Designing a minibinder against ChaB

The target was the putative cation transport regulator ChaB: MPYKDNASLPDAVQHVLPEHAQAIYREAFNHAWEEYKHASDRRGDQGREETAHKVAWSAVKQTYKKGDDDKWHPK

The starting design was a 76-residue minibinder: SLSEKEIMKLLRETLVKVYKKKGMSEKKASEKASVTAAYVFAMADEKEVRVVEKKLEKSTPEEVAEYILKFMKSHD

The predicted pose of the binder on its target:
């Protein structure tokens, strides 16, 4: 399900990502969620949410890295 | 061996069971499990995916969840 703001992101995401990375996550998730809309209509959506989360993590990983404090920081 | 999609689905289902047993609501457990399984498969290479598959086959749900926590800590 798409996220309308950073506050609606899962707690697991909000706890580790700074606000800018949360925006990246949310935008990538929402775009992937919409991208898989038609595929789920044809095949059944057993992986739409997980796939969108995977895309979102991959997008964050492009410009952020996890630090020793278990928080993500700019590369 | 199972496909990546099948392994991710099994991991998610296993994590849901563990999180619910620890007191999370169905909704929160499902959400956390989806985020966590996706994290693992965004970060894992092919060898690590096979390790996850083996853990799912050979270990209890609690042991799987412990392995996943260690995986997440090791991918700094």
């Amino acid at each position: 399900m798409p996220y309308k703001d950073n506050a609606s992101l899962p707690d697991a995401v909000q706890h580790v990502l700074p606000e800018h990375a949360q925006a990246i996550y949310r935008e990538a998730f929402n775009h992937a969620w919409e991208e898989y809309k038609h595929a789920s209509d044809r095949r059944g959506d057993q992986g739409r949410e997980e796939t969108a989360h995977k895309v979102a993590w991959s997008a964050v990983k492009q410009t952020y890295k996890k630090g020793d404090d278990d928080k993500w920081h700019p590369k | 061996s199972l496909s990546e999609k099948e392994i991710m689905k099994l991991l998610r289902e296993t994590l849901v069971k563990v999180y619910k047993k620890k007191g999370m609501s169905e909704k929160k457990a499902s959400e956390k499990a989806s985020v966590t399984a996706a994290y693992v498969f965004a970060m894992a290479d092919e060898k690590e995916v096979r390790v996850v598959e083996k853990k799912l086959e050979k270990s209890t749900p609690e042991e799987v969840a412990e392995y996943i926590l260690k995986f997440m800590k090791s991918h700094d």

All structures and binding effects here were model predictions, and experiments might show otherwise.

The first mutant, p.Met43Asp in the binder's second helix, lowered predicted affinity. Methionine had rested against target Lys61 and Trp72. Aspartate formed a salt bridge with Lys61 but lost the tryptophan, suggesting that a charge pair could not replace nonpolar contact with the aromatic ring. The starting design remained the incumbent, the best so far and the parent of the next mutant.

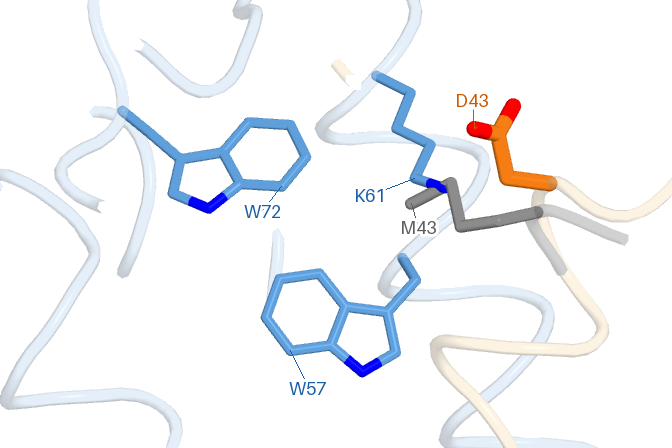
Binder p.Met43Asp, with the old side chain gray, the new one orange, and target Trp57, Lys61 and Trp72 blue. These views use one predicted model apiece and draw its polar contacts as dashes; the text follows the consensus of the predictions, so the two can differ.

Predicted affinity fell with p.Lys73Glu, in the binder's fourth helix. Lysine had formed a salt bridge with target Asp70, which glutamate would probably repel, although the mutant could not be placed reliably on the target.

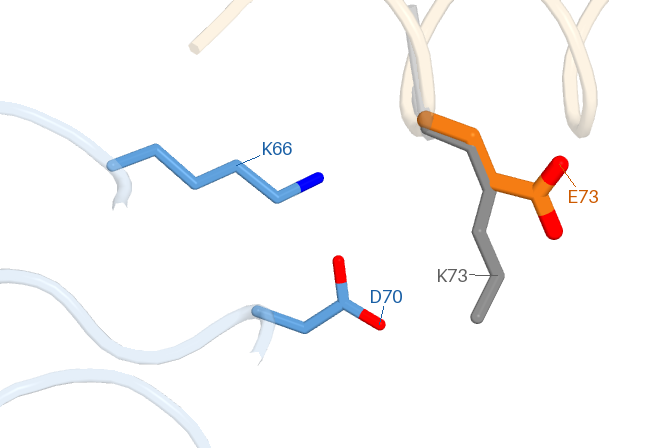
Binder p.Lys73Glu beside target Lys66 and Asp70.

With p.Ser34Gly, in the binder's second helix, predicted affinity fell. Serine had lain against target Glu49, and the mutant's binding position was uncertain. Glycine may have both removed that contact and loosened the helix.

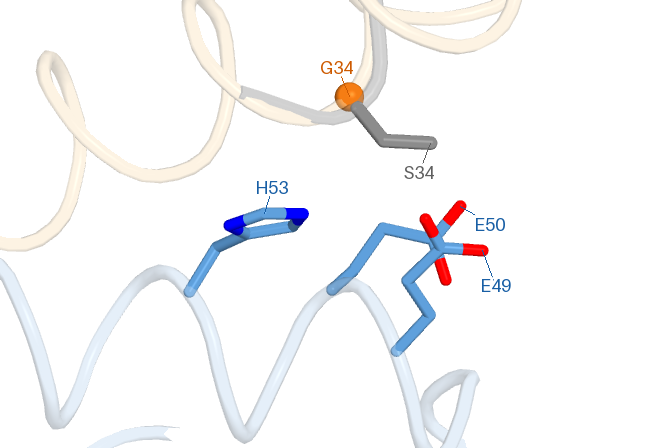
Binder p.Ser34Gly with target Glu49, Glu50 and His53.

The double substitution p.Lys28Arg/p.Lys73Gln, in the binder's second and fourth helices, reduced predicted affinity. The lysines had paired with target Asp11 and Asp70, respectively. Arginine kept its positive charge and glutamine did not, but no dependable complex emerged, and their effects could not be separated.

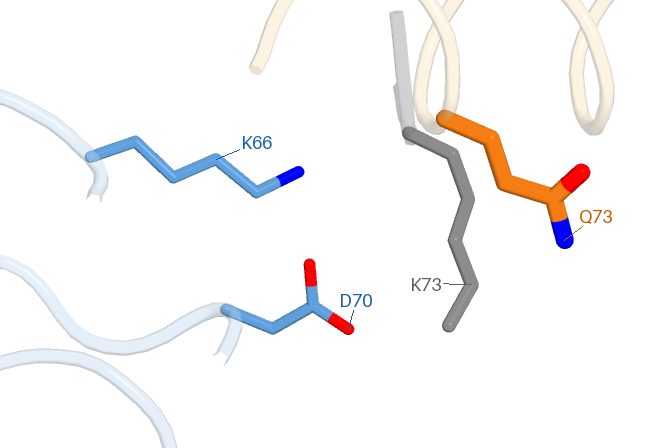
Binder p.Lys73Gln near target Lys66 and Asp70.

In the binder's first helix, p.Glu4Tyr made predicted affinity fall sharply. Glutamate had formed a salt bridge with target Lys54. A bulky, neutral tyrosine could not supply that attraction, perhaps explaining why no convincing binding arrangement was found.

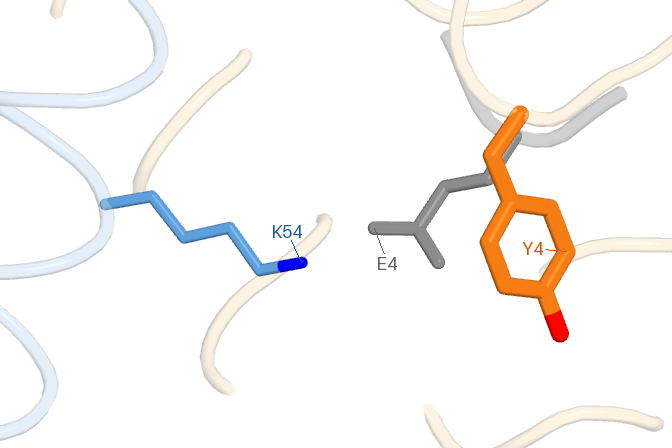
Binder p.Glu4Tyr overlaid on the incumbent's pose, with target Lys54.

Predicted affinity fell with p.Asp76Phe, at the binder's C-terminal tip. Aspartate had sat near the like charges of target Asp68 and Asp70, whereas phenylalanine leaned on target Lys66 and Gly67. The salt bridge from binder Lys73 to target Asp70 also disappeared. Any relief of repulsion was apparently outweighed, though the contacts did not establish by what.

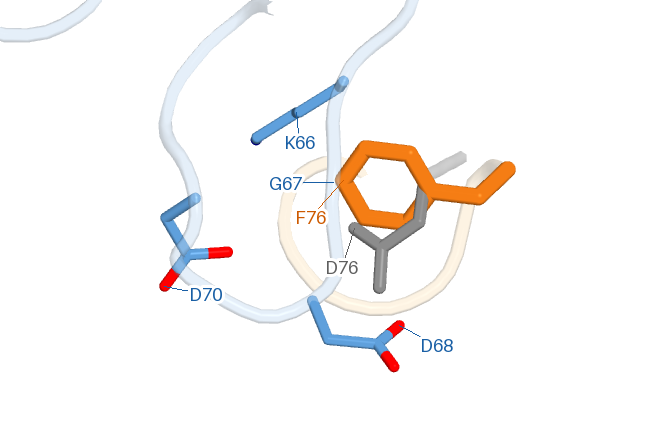
Binder p.Asp76Phe with target Lys66, Gly67, Asp68 and Asp70.

With p.Glu13Asn, in the binder's first helix, predicted affinity rose. Neither side chain touched the target consistently, and binder Lys73 lost its bridge to target Asp70, so the contacts did not explain the gain. That bridge was evidently dispensable here. This mutant became the incumbent.

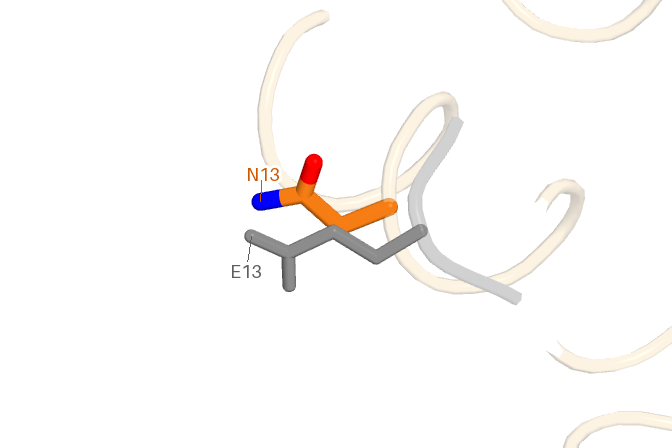
Binder p.Glu13Asn, with no target residue close enough to draw.

The substitution p.Val35Lys, in the binder's second helix, brought a steep fall in predicted affinity. Valine had nestled among target Pro10, Val13, His53 and Trp57, with a backbone hydrogen bond to Trp57. The mutant had no reliable placement, plausibly because this largely nonpolar pocket could not accommodate a long, charged side chain.

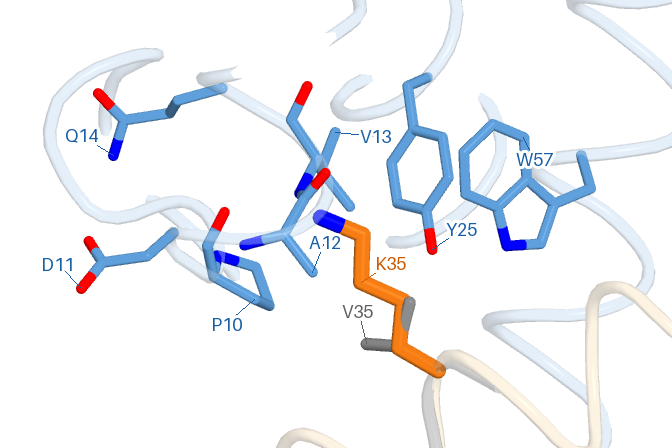
Binder p.Val35Lys overlaid on the incumbent's pose, with target residues including Pro10, Val13, Tyr25 and Trp57.

One turn along the same helix, p.Tyr39Ile lowered predicted affinity greatly. Tyrosine had lain against target Trp57 and Trp72, while isoleucine left the complex uncertain. A shorter, branched side chain probably could not span both tryptophans as the broad ring had.

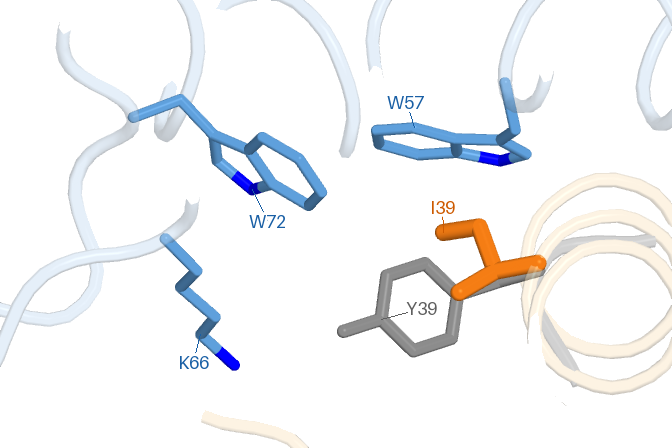
Binder p.Tyr39Ile overlaid on the incumbent's pose, with target Trp57, Lys66 and Trp72.

Predicted affinity rose with p.Lys9Ser/p.Phe41Met, in the binder's first and second helices. Lysine had only grazed target Gln46, but the shorter serine hydrogen-bonded to it. Methionine kept phenylalanine's contact with target Lys54. Binder Arg12 and Asn13 also gained hydrogen bonds to target Gln46, while target Glu50 lost its salt bridge with binder Arg12 and its contacts with binder Ser34. The rearranged polar network may have helped, but neither substitution could be credited alone. Both passed into the incumbent.

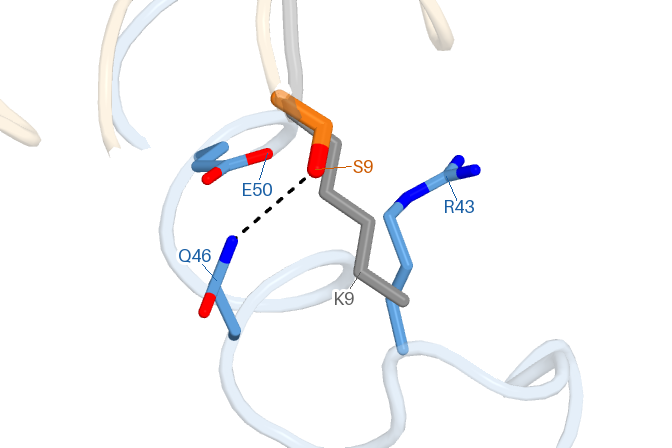
Binder p.Lys9Ser with target Arg43, Gln46 and Glu50.

A large fall in predicted affinity followed p.Met8Phe, in the binder's first helix. Flexible methionine had fitted against target Glu50 and Lys54. The mutant could not be positioned with confidence, suggesting that a rigid ring suited this space poorly.

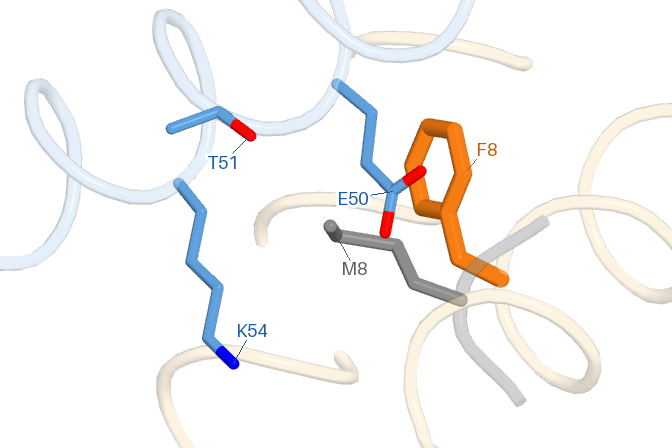
Binder p.Met8Phe beside target Glu50, Thr51 and Lys54.

In the binder's second helix, p.Ala38Gly raised predicted affinity. Alanine had pressed against target His53 and Lys54, whereas glycine only brushed these and target Glu50 and Trp57. Binder Met8 gained contact with target Thr51, and binder Ser34 regained target Glu50. Binder Ser9 switched its hydrogen bond from target Gln46 to Glu50, and binder Arg12 let go of that glutamine. Removing a methyl group may have let the neighbouring residues settle more favorably. This mutant became the incumbent.

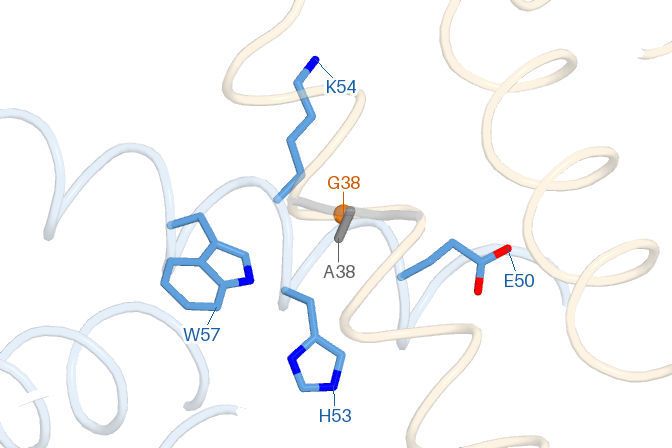
Binder p.Ala38Gly facing target Glu50, His53, Lys54 and Trp57.

Predicted affinity fell steeply with p.Glu31Tyr, in the binder's second helix. Tyrosine kept glutamate's contact with target Pro10 and added a hydrogen bond to target Tyr3. However, binder Val35 lost its contact with target Val13 and its backbone bond to target Trp57, and binder Ser9 lost its bond to target Glu50. Accommodating the ring seemed to disturb more valuable interactions.

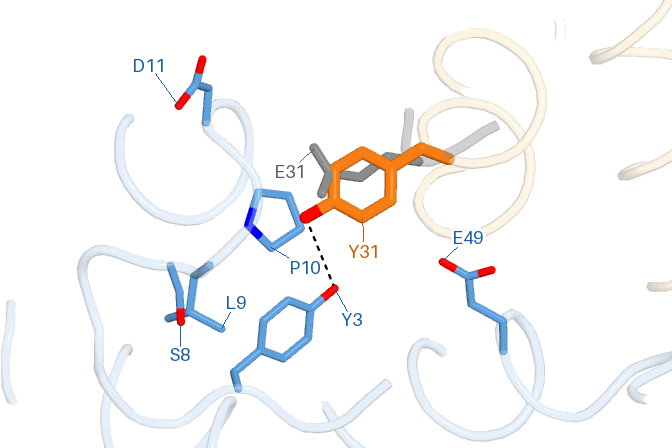
Binder p.Glu31Tyr with target residues including Tyr3, Pro10, Asp11 and Glu49.

With p.Ala37Ile, in the same helix, predicted affinity dropped heavily. Alanine had scarcely reached target Glu50. Isoleucine packed against it, and binder Arg12 and Ser34 gained a salt bridge and a hydrogen bond to it, respectively. Yet binder Glu4 lost its bridge to target Lys54, and binder Met8 left target Glu50 and Thr51. The added bulk may have displaced the start of the binder's first helix.

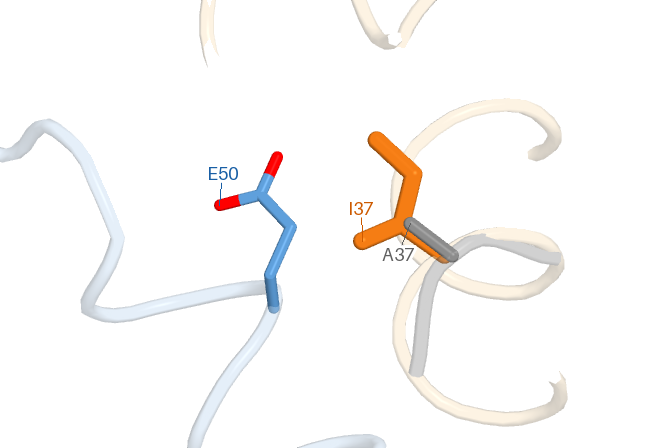
Binder p.Ala37Ile beside target Glu50.

The pair p.Glu4Ser/p.Met8Gln, in the binder's first helix, sent predicted affinity far down. The old residues had supplied the bridge to target Lys54 and packing against target Glu50, Thr51 and Lys54, while neither replacement held a lasting contact. Binder Ser9 and Ser34 also lost interactions with target Glu50, as did binder Met43 with target Trp57. Lost charge, lost nonpolar surface or both could have been responsible.

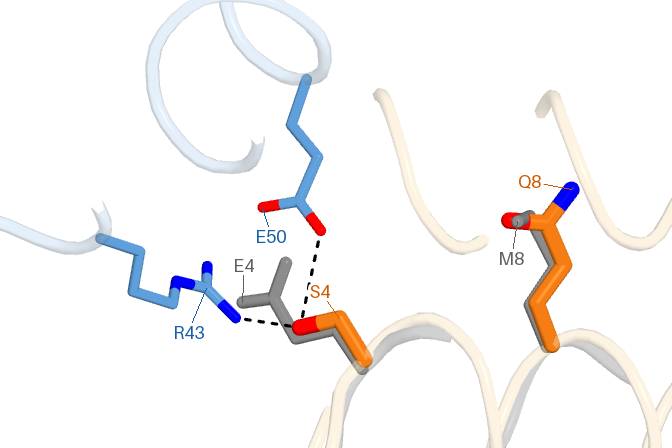
Binder p.Glu4Ser/p.Met8Gln with target Arg43 and Glu50, the old binder overlaid on the new pose.

Predicted affinity held about level with p.Met72Ile/p.Asp76Leu, in the binder's fourth helix and tail. Isoleucine preserved the backbone hydrogen bond to target Lys66. Aspartate had skimmed target Lys66 and Trp72, and leucine touched target Lys66, Gly67 and Asp68 just as lightly. Binder Tyr39 gained a hydrogen bond to target Lys66 while binder Val35 lost target Val13, possibly an even trade. The incumbent stayed.

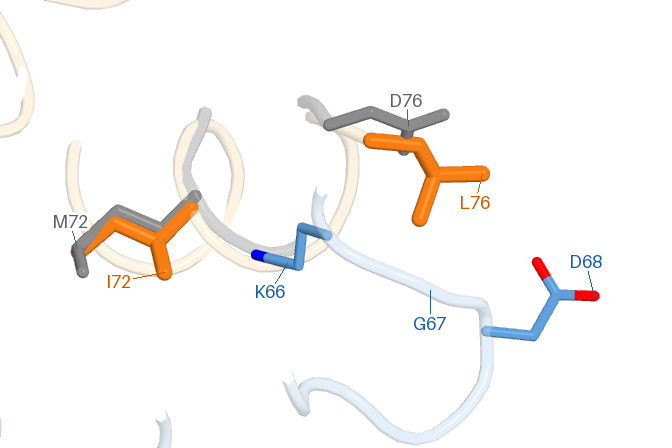
Binder p.Met72Ile/p.Asp76Leu near target Lys66, Gly67 and Asp68.

The substitution p.Glu31Ser, in the binder's second helix, left predicted affinity essentially unchanged, and the incumbent was retained. Serine made only glancing contact with target Pro10, where glutamate had packed. Taken with the tyrosine mutant, this suggested that avoiding bulk mattered more here than keeping the charge.

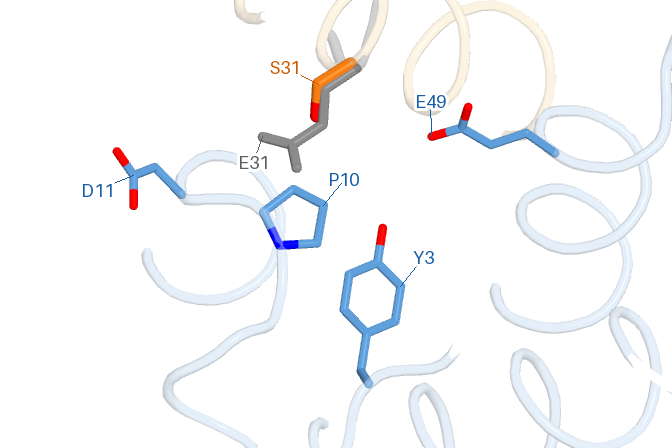
Binder p.Glu31Ser with target Tyr3, Pro10, Asp11 and Glu49.

The best design overall carried p.Lys9Ser/p.Glu13Asn/p.Ala38Gly/p.Phe41Met, with a confidently modelled interface and predicted affinity far above that of the start: SLSEKEIMSLLRNTLVKVYKKKGMSEKKASEKASVTAGYVMAMADEKEVRVVEKKLEKSTPEEVAEYILKFMKSHD

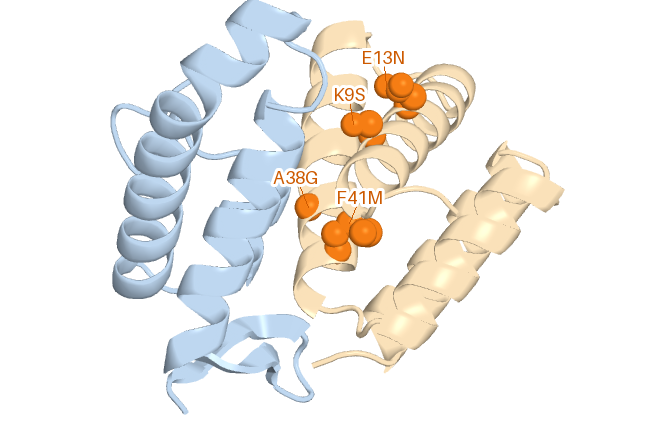
The whole final complex, with the target pale blue, the binder pale orange and side chains that differ from the start as orange spheres.

The predictions favored a binder whose second helix met ChaB with nonpolar and aromatic side chains: compact Val35 in the pocket of target Pro10, Val13, His53 and Trp57, the ring of Tyr39 across target Trp57 and Trp72, and Met43 against those tryptophans and target Lys61. On the binder's first helix, they favored acidic Glu4 opposite target Lys54 and flexible Met8 against target Glu50, Thr51 and Lys54.

Around these anchors, the preferred binder residues were mostly small: glycine at 38, alanine at 37 and serine rather than glycine at 34. Binder Ser9 and Met41 were supported only as a pair, and Asn13 helped for no evident structural reason. The predictions argued against a charge replacing binder Val35 or Met43, an acid at binder position 73, and added bulk at binder positions 8, 31 or 37. A new local contact was a poor exchange when established anchors were loosened along with it.